Student: What surface of the target does the binder cover?

Tutor: The target is a (2Fe-2S)-binding protein from the DPANN group. Two binder helices cover its cysteine-rich loop and a neighboring patch of methionines and acidic residues. All structures and binding changes here are a computational model's predictions, not observations.

Student: Here are the sequences.

Target: MPKIISAKTKESIEVKEGEKIRDACEKLGVPFCCTNGLCGTCMIDIIEGEKNLSELTESEIDMERDKKHRLGCQCKIKNGDVKISF

Starting minibinder: QRFIDDAFREARRRVRRIVKFPRLRREFLRILEGMREVRIAQYRAVMREIEALPGGDREEARELMEHFRRRMRDAIEAQFLMARRKNERAARQQ

Computed backbone of the complex, before any changes:
């Protein structure tokens, strides 16, 4: 099962393939203040596994995000692990 | 903590200049207030982490606070990018 890994603590949370990573990110300590991708509070750096995340959303494009600088509320995990920093 | 309030006060002024449509402007001001609240909570967590450092390591404390400030600044700047894009999109629809 794929997992989201905190680069700082090495803690990981399993996320089913195709599911949103928001709750896992929040459990790992990523801050959130909105639910719709309208704020940059949940921005995360992708240290490893950027190819294992869904494509950039319109909100992410509007904030000039790229494959290594995502919003935790916008991503779904594919079939591999993802290591994040925040 | 005063620097957080100062940063968001400036951010609110900048949003008022960027966003010309009143309903959209109110939405972004609401978002900034939520961001400020979250950053205050994070600041408290960072201060607890600094307080727990073995031997009161001043260099690591400085690095933790610098990281916090950089993340906050980057989030606010991303917010301005979104505000500008939303305002431009609204203007084109007129």
């Amino acid at each position: 099962m794929p997992k989201i890994i905190s680069a700082k603590t090495k803690e990981s949370i399993e996320v089913k393939e195709g599911e949103k990573i928001r709750d896992a990110c929040e459990k790992l300590g990523v801050p959130f203040c909105c639910t719709n991708g309208l704020c940059g509070t949940c921005m995360i750096d992708i240290i490893e596994g950027e190819k294992n995340l869904s494509e950039l959303t319109e909100s992410e494009i509007d904030m000039e995000r790229d494959k290594k600088h995502r919003l935790g509320c916008q991503c779904k995990i594919k079939n591999g692990d993802v290591k994040i920093s925040f | 903590q005063r620097f957080i309030d100062d940063a968001f006060r400036e951010a609110r002024r900048r949003v008022r200049r960027i966003v010309k449509f009143p309903r959209l402007r109110r939405e972004f001001l609401r978002i900034l207030e939520g961001m400020r609240e979250v950053r205050i909570a994070q600041y408290r967590a960072v201060m607890r982490e600094i307080e727990a450092l073995p031997g009161g390591d001043r260099e690591e404390a400085r690095e933790l606070m610098e990281h916090f400030r950089r993340r906050m600044r980057d989030a606010i700047e991303a917010q301005f990018l979104m505000a500008r894009r939303k305002n431009e999109r609204a203007a084109r629809q007129q």

What does Arg71→Lys do in the binder's third helix?

Tutor: Predicted affinity is about unchanged. Lysine keeps the salt bridge to target Asp45 and the contact with Phe86 but loses a hydrogen bond to the Met43 backbone, which seems dispensable here. The starting design remains the current lead.

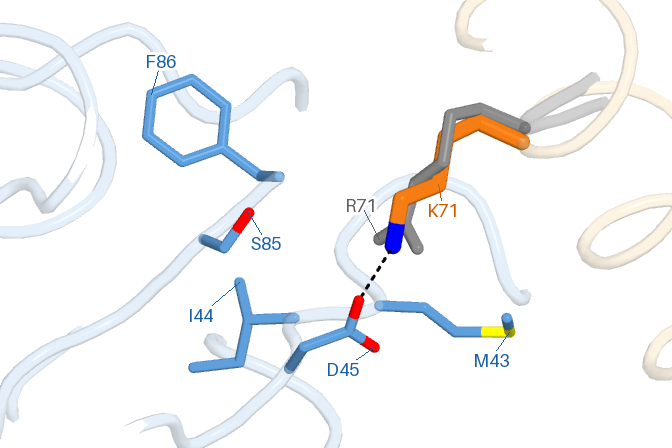
Arg71→Lys near target Met43, Asp45 and Phe86, with the old side chain gray, the new one orange and target residues blue. These views use one predicted model apiece and draw its polar contacts as dashes; the text counts only contacts that most of the models share.

Student: And Gln79→His, on the same helix?

Tutor: Predicted affinity rises, making this the current lead. Glutamine hydrogen-bonds to the backbone of target Leu38 and Gly40 and touches Cys39; histidine keeps only the Leu38 bond. The ring may suit the loop's shape, but the contacts don't explain the gain.

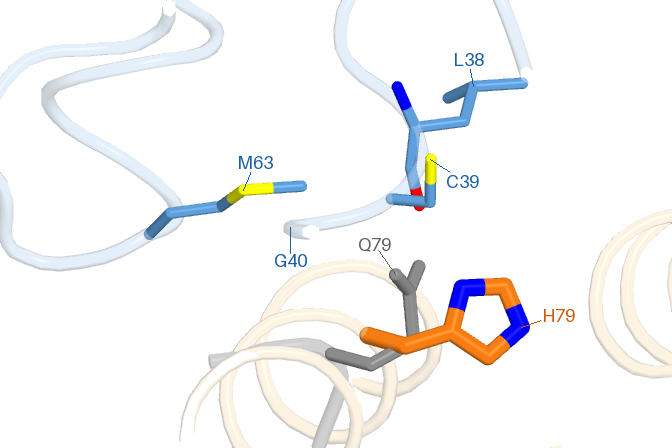
Gln79→His beside target Leu38, Cys39 and Gly40.

Student: What about Arg85→Leu?

Tutor: It is a poorer predicted binder. Leucine still touches target Asp62 but cannot form arginine's salt bridge with Glu64, and binder Arg89 loses its bridge to Glu58. This acidic patch probably prefers a positive partner.

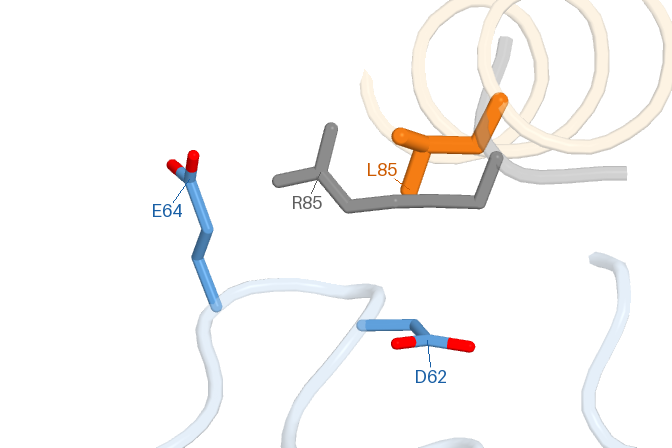
Arg85→Leu beside target Asp62 and Glu64.

Student: How does Arg39→His/Met82→Lys fare?

Tutor: It outperforms the current lead in silico and replaces it. In the second helix, His39 rests against target Thr41, which arginine only grazes. Lys82 keeps methionine's contacts with target Leu38, Ser59, Asp62 and Met63, adding a hydrogen bond to Ser59 and a salt bridge to Asp62. Binder Arg71 and Arg85 lose salt bridges, though. Both substitutions carry forward, and neither can be credited alone.

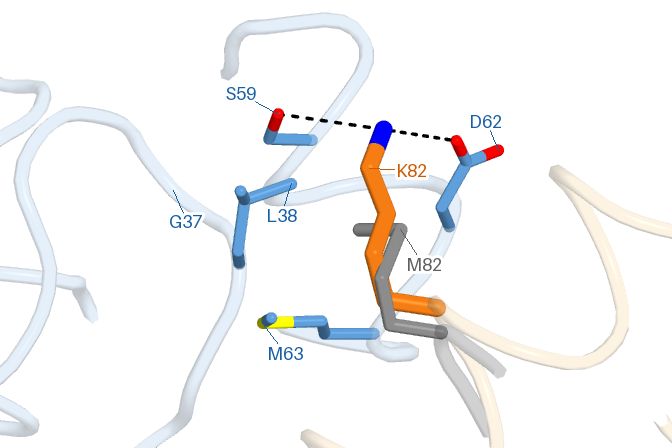
Met82→Lys among target Leu38, Ser59, Asp62 and Met63.

Student: Does Gln93→Arg matter, near the binder's end?

Tutor: Predicted affinity holds level. Neither side chain makes lasting contact with the target, so the added charge has no evident partner. The current lead stays.

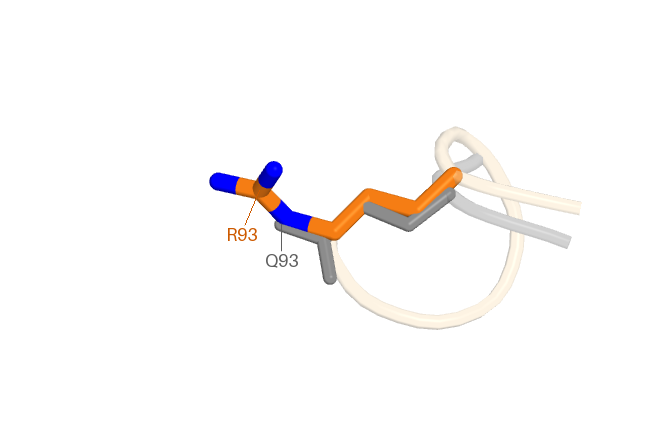
Gln93→Arg, with no target residue close enough to draw.

Student: What happens with Leu81→Tyr?

Tutor: The design underperforms in silico. Tyrosine touches target Met63 and Glu64 just as leucine does. Its bulkier ring may fit less comfortably, though the contacts reveal no cause.

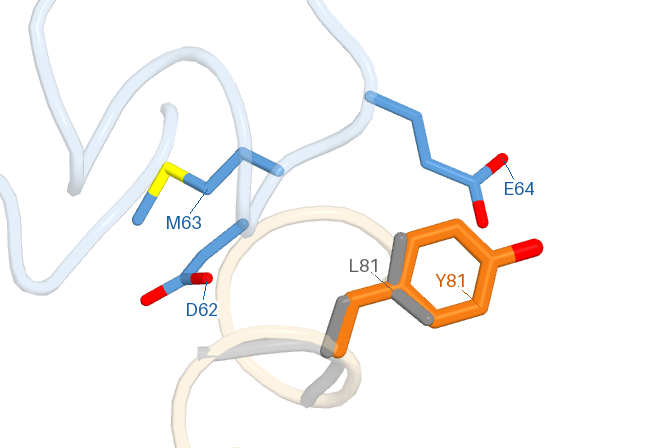
Leu81→Tyr beside target Met63 and Glu64.

Student: And Ala75→Leu?

Tutor: Predicted affinity falls sharply. Alanine sits against target Gly40, and leucine also reaches Thr41 and Met43. But binder Ile31, Met35 and His39 lose their contacts with target Leu38, Cys33 and Thr41, respectively. Glycine lets a helix approach very closely, so extra bulk here probably forces the binder to shift.

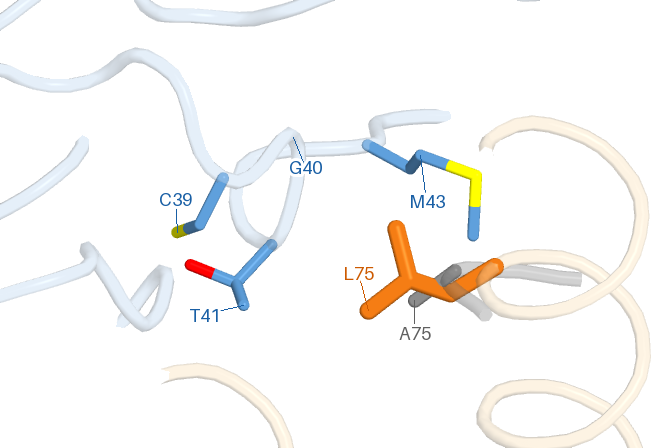
Ala75→Leu against target Gly40, Thr41 and Met43.

Student: What does Leu81→Thr give?

Tutor: A poorer predicted binder. Threonine keeps target Glu64 but no longer reaches Met63, and binder Lys82 loses its bond to Ser59. New polar contacts from binder Arg85 apparently don't compensate. With tyrosine also worse, a medium-sized hydrophobic side chain seems the best fit.

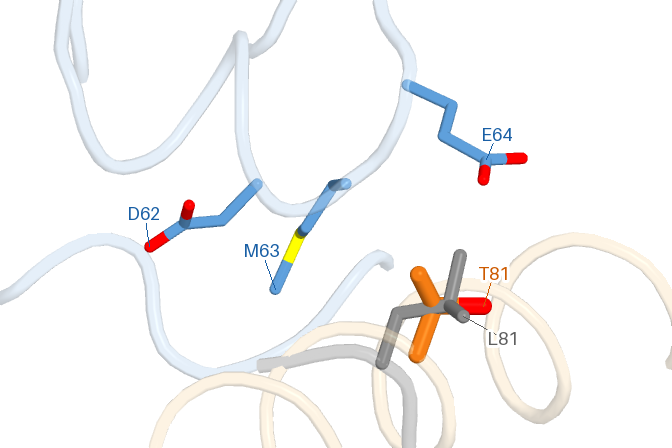
Leu81→Thr near target Met63 and Glu64.

Student: How about Ala78→Leu?

Tutor: Predicted affinity rises, and this becomes the current lead. Alanine touches only target Met63, whereas leucine also reaches Gly40, Met43 and Arg65. It likely fills spare room between the methionines, burying nonpolar surface. Binder Arg85 also regains its salt bridge with Glu64.

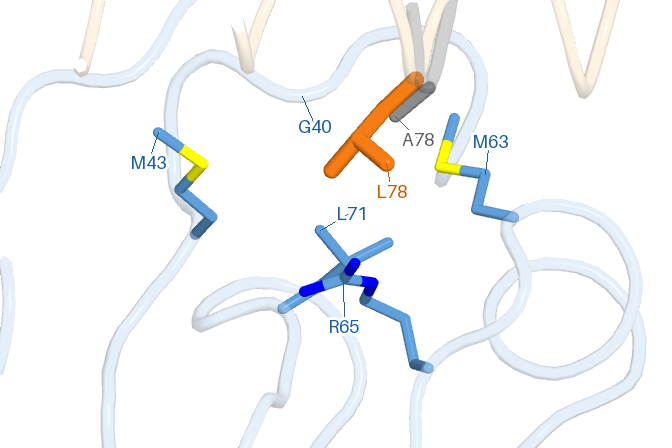
Ala78→Leu among target Gly40, Met43, Met63 and Arg65.

Student: Then Leu78→Tyr?

Tutor: That underperforms in silico. Tyrosine keeps leucine's partners and adds a hydrogen bond to target Arg65, but binder His79 loses its bond to the Leu38 backbone. The ring may overfill the space and disturb its neighbor.

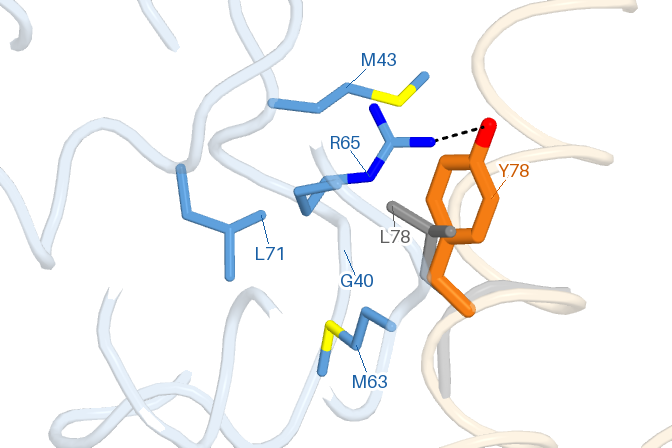
Leu78→Tyr among target Met43, Met63 and Arg65.

Student: What comes of Leu64→Ala/Asp74→Leu?

Tutor: Predicted affinity scarcely moves, so neither is kept. Binder position 64 has no lasting target contact either way, and Leu74 touches target Met43 as aspartate does. The Arg85 bridge to target Glu64 disappears without obvious cost, so that bridge alone may not explain the Arg85→Leu result.

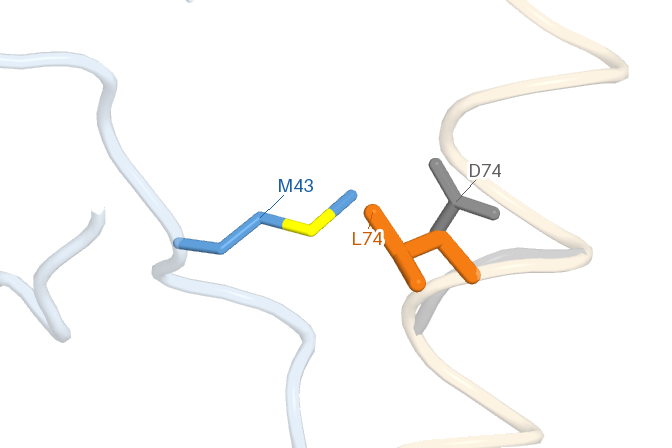
Asp74→Leu beside target Met43.

Student: And Lys82→Val?

Tutor: It is a comparable predicted binder. Valine gives up target Ser59 and the salt bridge to Asp62, yet still touches Leu38, Asp62 and Met63. Nonpolar contact may be enough here.

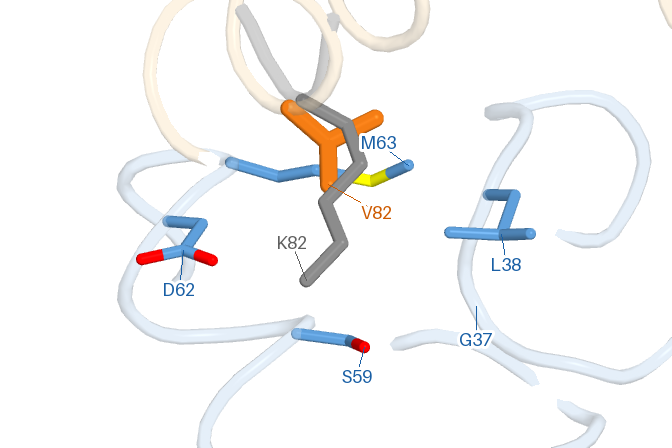
Lys82→Val near target Leu38, Asp62 and Met63.

Student: What about Lys82→Ile?

Tutor: It matches the current lead in silico. Isoleucine touches all of lysine's target partners without the polar bonds, again suggesting that charge is optional at this position.

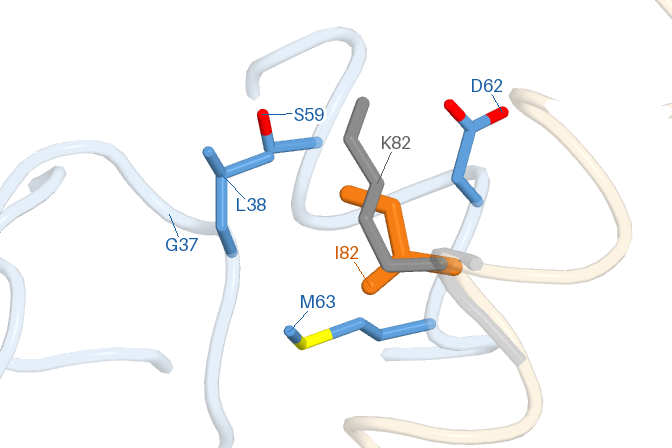
Lys82→Ile among target Leu38, Ser59, Asp62 and Met63.

Student: How does Arg30→Glu/Lys82→Gln compare?

Tutor: Predicted affinity stays about the same, and the current lead stands. Binder position 30 has no persistent target contact with either charge. Gln82 loses Asp62 but hydrogen-bonds to the backbone of target Gly37 and Ser59, while still lying against Leu38 and Met63.

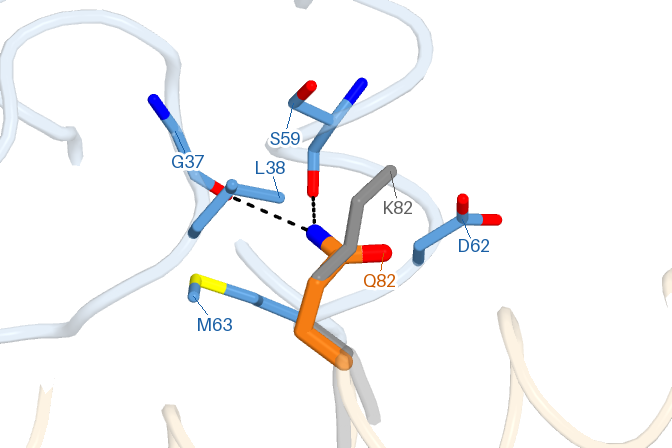
Lys82→Gln near target Gly37, Leu38, Ser59 and Met63.

Student: What if His79→Gln restores the starting residue?

Tutor: Predicted affinity falls. Glutamine bonds to the backbone of target Cys39 as well as Leu38, but binder Ala75 loses Gly40, and Leu78 loses Gly40 and Met43. Histidine may seat this helix better, which could matter more than an extra hydrogen bond.

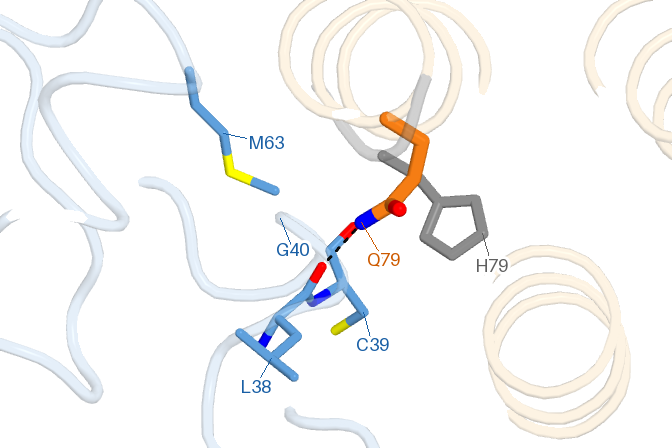
His79→Gln beside target Leu38, Cys39 and Gly40.

Student: And Phe28→Asp/Glu49→Phe, in the second helix?

Tutor: It is a far poorer predicted binder. Phe28 brushes target Leu38 and Glu49 forms a salt bridge with Lys8; neither replacement holds a target contact. Binder Lys82 also loses Leu38 and its bridge to Asp62. A negative charge near Leu38 could be unwelcome, but this design cannot separate the substitutions.

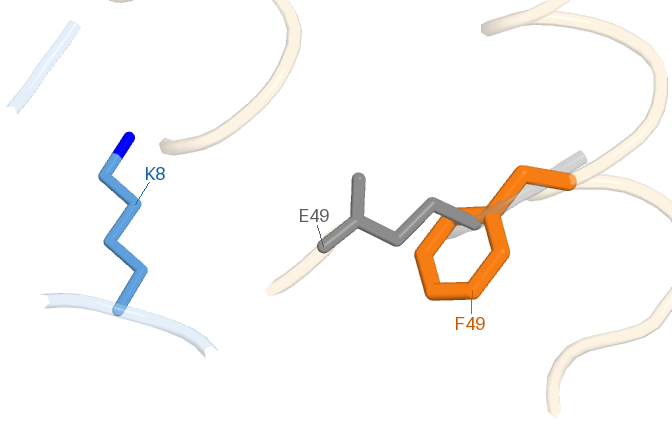
Glu49→Phe near target Lys8.

Student: What does Glu49→Gln do alone?

Tutor: Predicted affinity is essentially unchanged, although the salt bridge to target Lys8 is gone. Losing that bridge therefore seems unlikely to explain the previous drop, leaving Asp28, Phe49 or their combination as suspects.

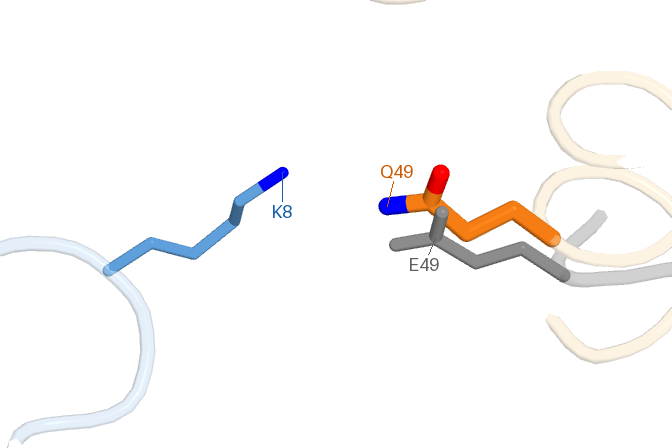
Glu49→Gln near target Lys8.

Student: What about Arg71→Trp/Ala75→His?

Tutor: It underperforms badly in silico, with no reliable bound arrangement from which to read new contacts. In the current lead, Arg71 touches target Pro31 and bonds to the backbone of Thr41 and Met43, while Ala75 shares a backbone hydrogen bond with Gly40. Crowding at 75 would fit the Ala75→Leu result, but tryptophan may contribute too.

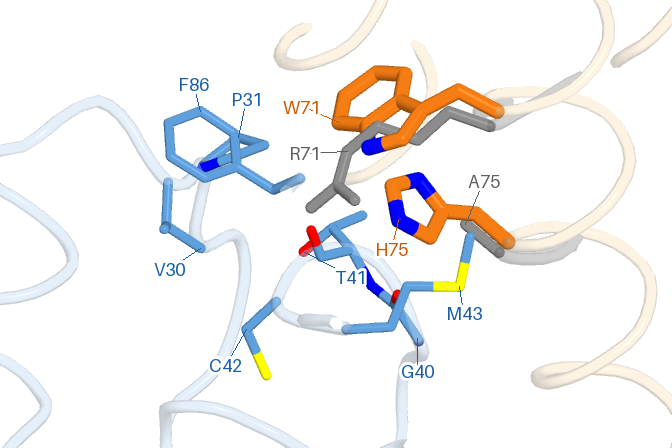
Arg71→Trp/Ala75→His near target Pro31, Gly40, Thr41 and Met43.

Student: And Phe28→Trp/Lys82→Thr?

Tutor: Predicted affinity falls. Trp28 makes fuller contact with target Leu38. Thr82 bonds to the Leu38 backbone and touches Met63, but loses Ser59 and Asp62. Either substitution could be responsible.

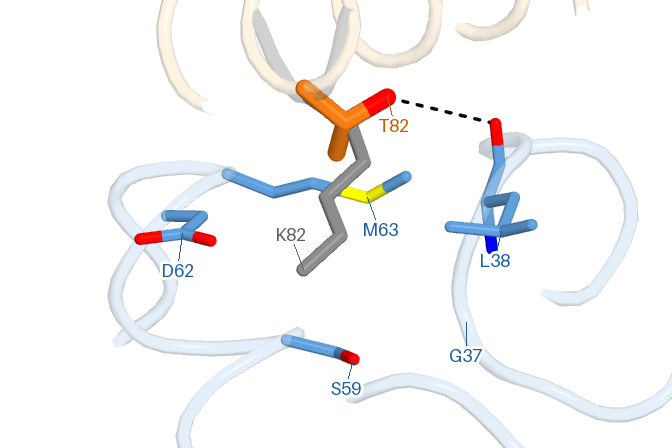
Lys82→Thr near target Leu38, Ser59, Asp62 and Met63.

Student: Which design is best overall?

Tutor: The one carrying Arg39→His/Ala78→Leu/Gln79→His/Met82→Lys, a far better predicted binder than the start.

Final sequence: QRFIDDAFREARRRVRRIVKFPRLRREFLRILEGMREVHIAQYRAVMREIEALPGGDREEARELMEHFRRRMRDAIELHFLKARRKNERAARQQ

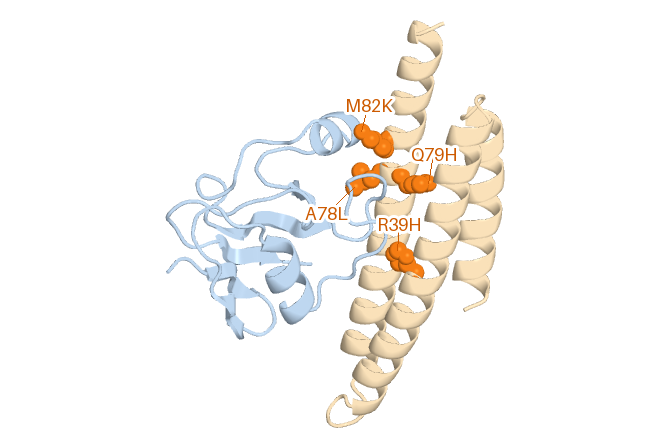
The whole final complex, with the target pale blue, the binder pale orange and side chains that differ from the start as orange spheres.

Student: So what does this target want from a binder?

Tutor: The predictions favor a third helix seated closely on the cysteine-rich loop: small alanine at 75 against target Gly40, leucine at 78 between Met43 and Met63, histidine at 79 by the Leu38 backbone, and leucine at 81 against Met63. Arginine is favored over leucine at 85, facing the acidic patch. Position 82 accepts lysine, valine or isoleucine, all touching target Leu38 and Met63, and 71 accepts arginine or, in the starting design, lysine. On the second helix, Ile31, Met35, Val38 and His39 cover the loop, though none is varied alone.

The predictions argue against bulk at 75, tyrosine at 78 or 81, and threonine at 81. Added contacts and hydrogen bonds tend not to help when neighboring ones are lost in return.